The target is HicA, the toxin of a bacterial toxin-antitoxin system.

Target sequence: MSARKHRHTLETIFAHPVSTNLDWKAVEHLVEYLGFEIEITKNNHAKIKAEDGSEVVVILPHHGSAIQSKDEVMKLRHFLEAQGIAPDSFEK

Starting minibinder sequence: FDFLDLLREVLKLMRKGKIKASPSRRRIIREAADIYKNNPNLSKDDILSIVEMIIERDKIAQAQ

Nothing here is measured in an assay; every structure and every effect on binding is a model's prediction.

Does binding survive the binder substitution L4M intact?

Prediction: Yes, and it improves. In the binder's first helix, L4 rests against target residues A3, H6, R7 and L10. Methionine keeps the same partners, while binder D2 loses a salt bridge to target R7. The contacts offer no clear reason for the gain, though a flexible, unbranched side chain may fit this patch more comfortably. L4M becomes the baseline, the design that subsequent variants are built on and compared with.

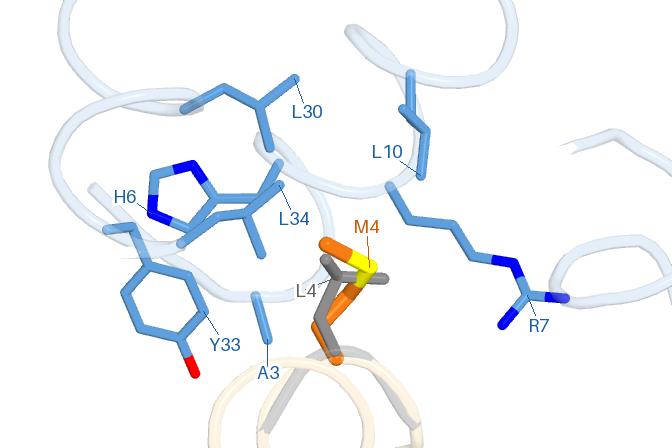
L4M, with the old side chain in gray, the new one in orange, and target residues including A3, H6, R7 and L10 in blue. In every panel, a dashed line is a polar contact in that particular model; some don't hold up in repeat predictions, and the text doesn't count them.

Could D5T with M14I weaken the interaction with the target?

Prediction: Unlikely; it should stay similar. Both positions lie in the first helix. Threonine preserves the hydrogen bond that D5 makes to target Y33, and isoleucine gives up only M14's glancing touch on target Q83. Binder R25 gains a salt bridge to target E51, but other contacts slip away. Neither substitution is kept.

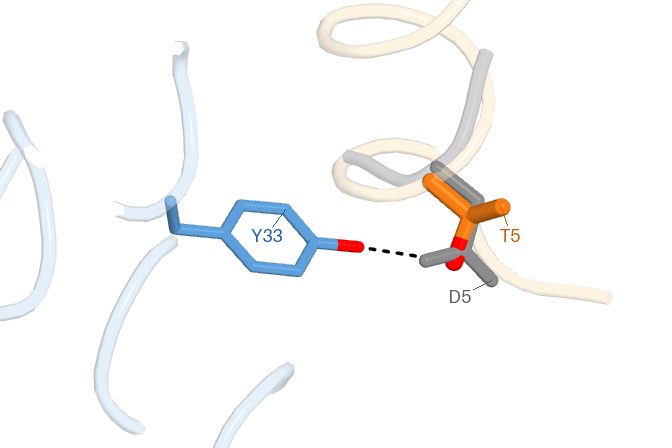
D5T beside target Y33.

What do M14L and R26A together do to affinity for the target?

Prediction: They lower it. In the second helix, R26 lies against target G84 and A86 and pairs its charge with target D88. Alanine touches only target Q83, binder L14 finds no lasting partner, and the binder shifts on the target. Losing the arginine is a plausible cause, but the two substitutions are not tested separately. The baseline stands.

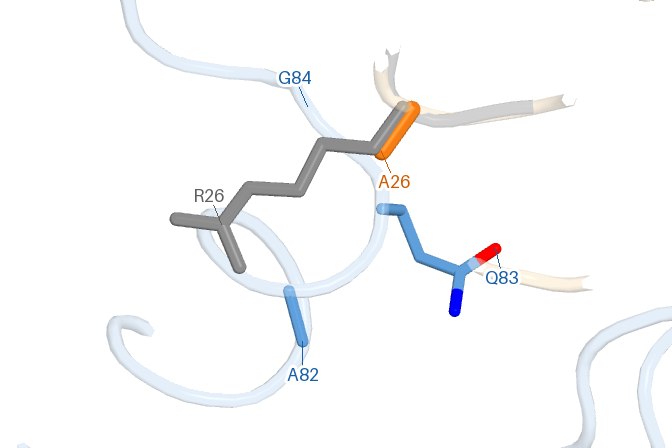
R26A near target A82, Q83 and G84, with the old binder laid onto the new pose.

Is the R8F variant a better binder than the baseline?

Prediction: No, it is a far poorer one. From the first helix, R8 leans on target Y33 and donates a hydrogen bond to its backbone. A phenylalanine side chain cannot make that bond. It settles among target H6, R7, L10, L30 and Y33, and the binder docks differently. Since the ring takes up much of the patch that binder M4 uses in the baseline, its new contacts probably come at the expense of the original arrangement.

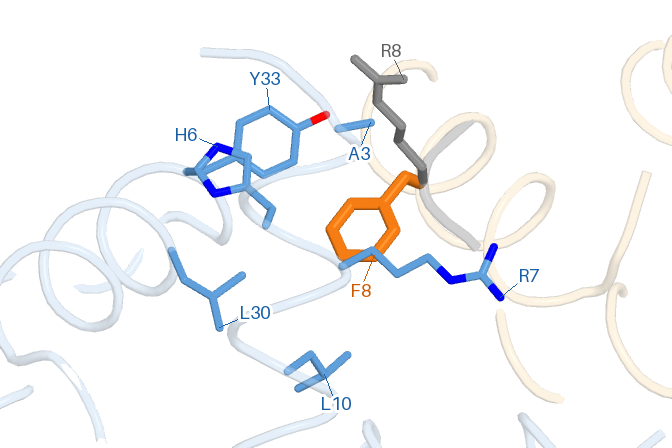
R8F among target H6, R7, L10, L30 and Y33, with the old binder laid onto the new pose.

How would L11I change the binder's engagement with the target?

Prediction: It weakens engagement greatly. L11, in the first helix, spans two hydrophobic target residues, L34 and I85, whereas isoleucine reaches only L34. The two side chains have the same atoms, but isoleucine branches closer to the backbone, which likely spoils the fit. New salt bridges from binder D2 and R15 to target R7 and E51, respectively, do not make up the difference.

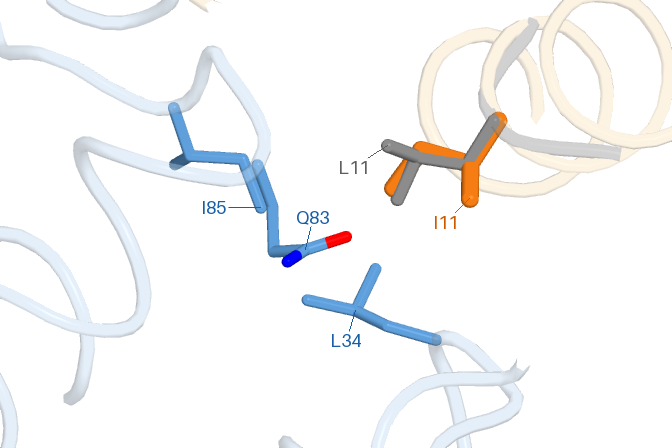
L11I with target L34, Q83 and I85.

Judge the R30K variant: does binding to the target drop?

Prediction: No, it holds steady. R30, in the second helix, forms a salt bridge with target D88. Lysine keeps the positive charge but simply lies against target D88 and S89, suggesting that this particular bridge is dispensable. With nothing gained, the baseline retains R30.

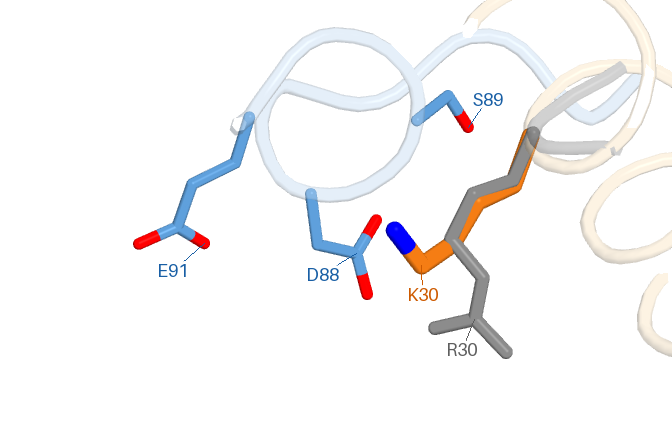
R30K with target D88, S89 and E91.

Does binding come through P23A intact?

Prediction: Yes, essentially unchanged. Neither proline nor alanine makes a persistent target contact from this spot early in the second helix. Elsewhere, binder D2 gains a salt bridge to target R7, and binder S22 loses a hydrogen bond to the backbone of target E81. The substitution is not carried forward.

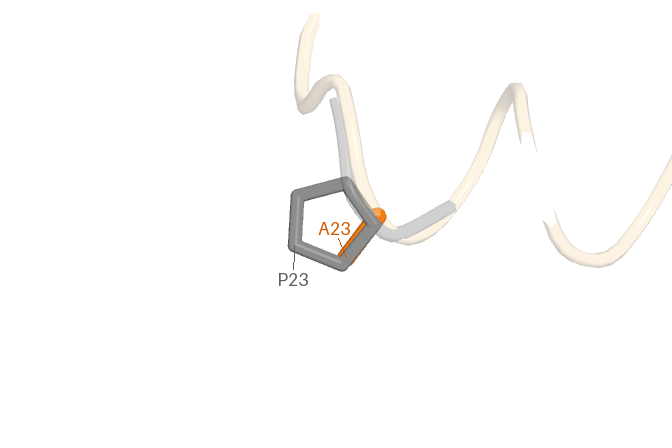
P23A, with no target residue close enough to be drawn.

Could R25G weaken the interaction with the target?

Prediction: Yes, it likely weakens it severely. From the second helix, R25 forms a salt bridge with target D52, hydrogen-bonds to the backbone of target A82, and both bonds to and rests against target Q83. Glycine loses all of this, and binder L11 and S22 shed contacts too. The arginine appears to be an anchor, although glycine's tendency to loosen helices may add to the damage.

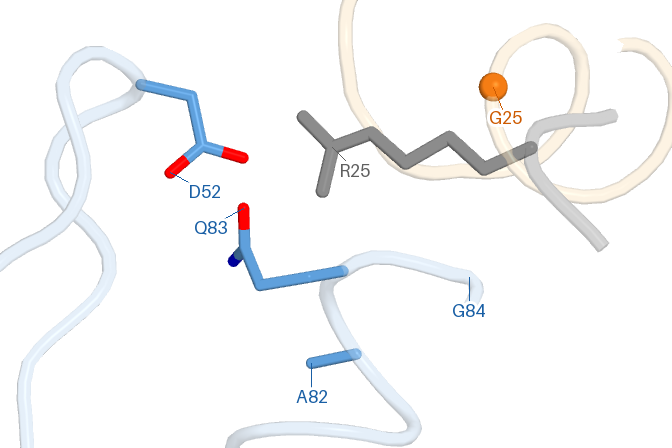
R25G with target D52, A82, Q83 and G84.

What does R15A do to affinity for the target?

Prediction: It lowers it. R15 reaches from the first helix to hydrogen-bond with the backbone of target L34, lying alongside target G35 and E51. Alanine retains only the contact with E51. A long side chain that can donate a hydrogen bond seems to suit this spot, where a target helix gives way to a loop.

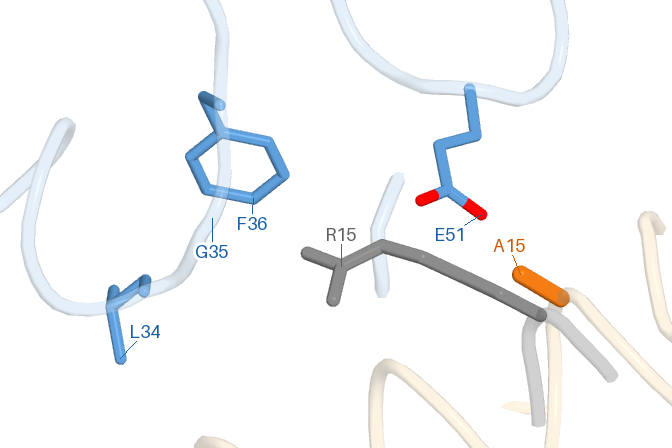
R15A with target L34, G35, F36 and E51.

Is the D2M version a better binder than the baseline?

Prediction: No, they are on par. Position 2 sits in the loop ahead of the first helix, and either side chain touches target A3. Exchanging a charged residue for a hydrophobic one apparently matters little at this edge, and D2 stays.

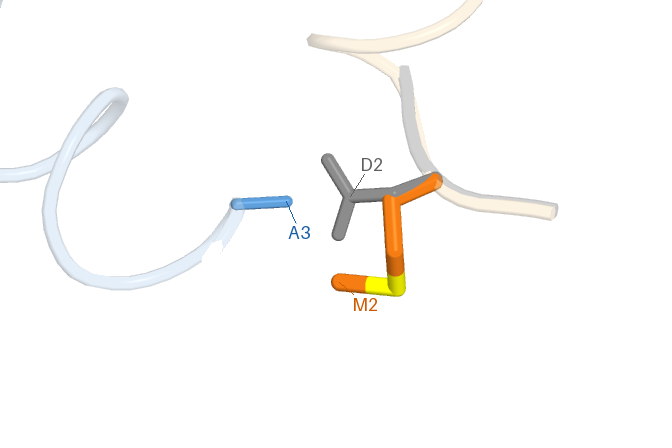
D2M beside target A3.

How would D5F with K37Y change the binder's engagement with the target?

Prediction: The pair strengthens engagement. In the second helix, K37 touches only target K92, another positive residue. Tyrosine lies against target E91 and K92 and hydrogen-bonds to target R7 and the backbone of target F90. In the first helix, F5 merely grazes target Y33, giving up the aspartate's hydrogen bond.

Among other adjustments, binder L7 gains contact with target I85, while binder R8 loses its bond to the backbone of target Y33 and meets target L34. Tyrosine looks the likelier source of the gain, but neither substitution is tested alone. Both join L4M in the new baseline.

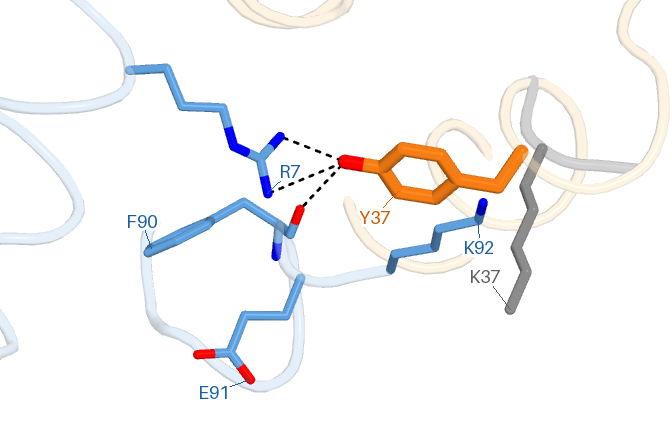
K37Y with target R7, F90, E91 and K92.

Judge the Y37D variant: does binding to the target drop?

Prediction: Yes, it drops. Aspartate forms a salt bridge with target K92, but forfeits the tyrosine's hydrogen bonds to target R7 and F90 and its contact with target E91. A complementary charge on a short side chain seems a poor exchange for the ring's reach and surface.

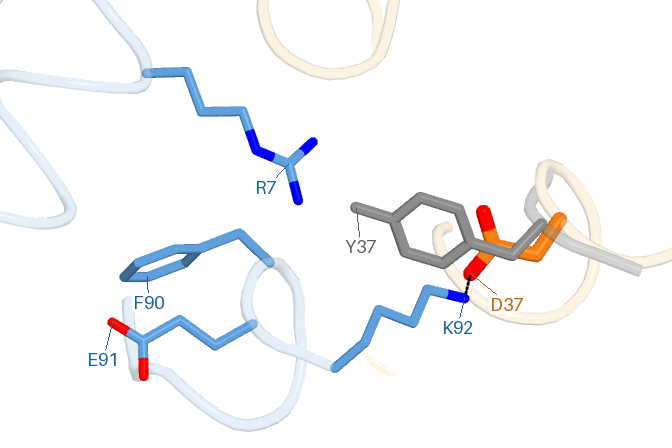
Y37D with target R7, F90, E91 and K92.

Does binding survive Y37R intact?

Prediction: No, it weakens. Arginine still touches target K92 and finds a hydrogen bond to the backbone of target S89. However, the tyrosine's bonds disappear, as do those from binder R30 to the backbone of target D88 and E91. With both charges falling short, the position probably prefers tyrosine's combination of a rigid ring and a hydroxyl group. Y37 stays.

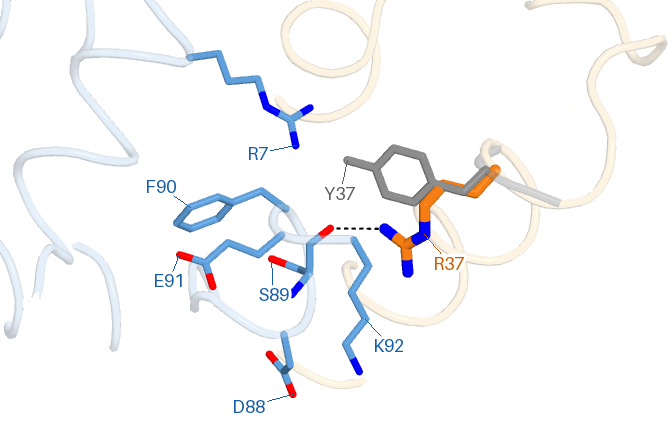
Y37R with target R7, D88, S89, F90, E91 and K92.

Could F3Q weaken the interaction with the target?

Prediction: Unlikely; it should stay about the same. At the start of the first helix, glutamine rests on target F90 as phenylalanine does, so an aromatic ring seems unnecessary here. Binder L7 loses touch with target I85, while binder R30 adds packing against target D88. The baseline keeps F3.

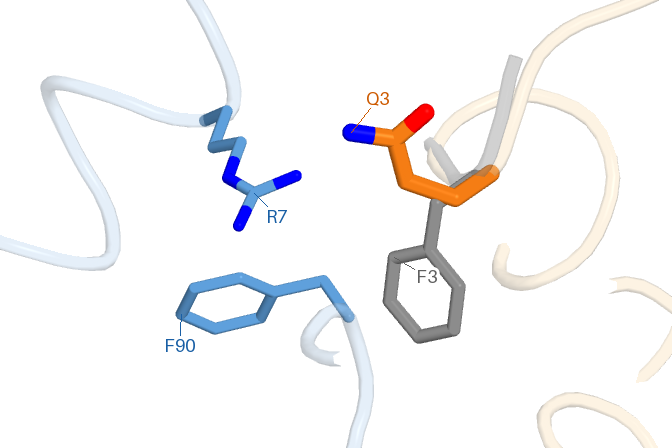
F3Q with target R7 and F90.

What do L7K and R30V together do to affinity for the target?

Prediction: They lower it sharply. In the baseline, L7 of the first helix nestles against target L34 and I85, while binder R30 bonds to the backbone of target D88 and E91 and touches target S89. The variant cannot be placed reliably on the target, so its contacts are unknown. Lysine would bring a charge into a hydrophobic patch, and valine's side chain cannot form hydrogen bonds; either or both could be responsible.

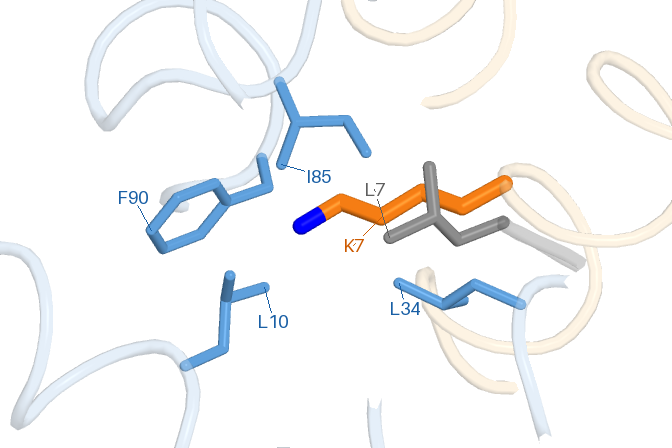
L7K near target L10, L34, I85 and F90, with the variant laid onto the baseline's pose.

Is the L7M variant a better binder than the baseline?

Prediction: No, it is a much poorer one. Methionine meets target L34 and I85 just as leucine does, so the contacts do not explain the loss. Leucine's branched shape may matter here. The same exchange is favored at binder position 4, which shows how much a conservative substitution depends on its surroundings.

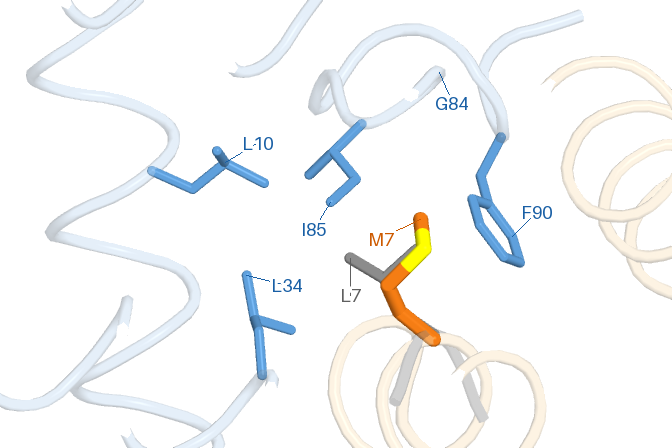
L7M with target L10, L34, G84, I85 and F90.

The best design overall carries L4M, D5F and K37Y. It is predicted to bind far better than the starting design, and its interface is modelled with confidence.

Final sequence: FDFMFLLREVLKLMRKGKIKASPSRRRIIREAADIYYNNPNLSKDDILSIVEMIIERDKIAQAQ

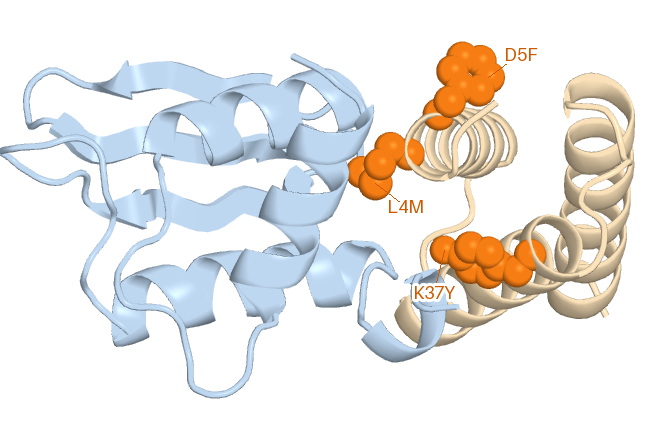
The final complex, with the target in pale blue, the binder in pale orange, and the side chains changed by L4M, D5F and K37Y as orange spheres.

What, then, does HicA want from a binder? Along the first helix, the predictions favor hydrophobic side chains of particular shapes: methionine at position 4 against target H6, R7 and L10, and leucines at 7 and 11 against target L34 and I85. They also favor arginines at 8 and 15, beside the target's stretch from Y33 to G35.

On the second helix, they favor arginine at 25 to engage target D52, A82 and Q83, and tyrosine at 37 to link target R7 with target F90 through K92. Keeping binder R26 is prudent, though the evidence comes from a paired substitution. Binder position 30 accepts arginine or lysine, and positions 2, 3, 5 and 23 appear tolerant of the changes tried.

The predictions argue against reshaping either leucine, putting phenylalanine at 8, cutting back the arginines at 15 or 25, or replacing the tyrosine at 37 with a charged residue. They favor preserving close fit and well-placed hydrogen bonds over simply adding salt bridges.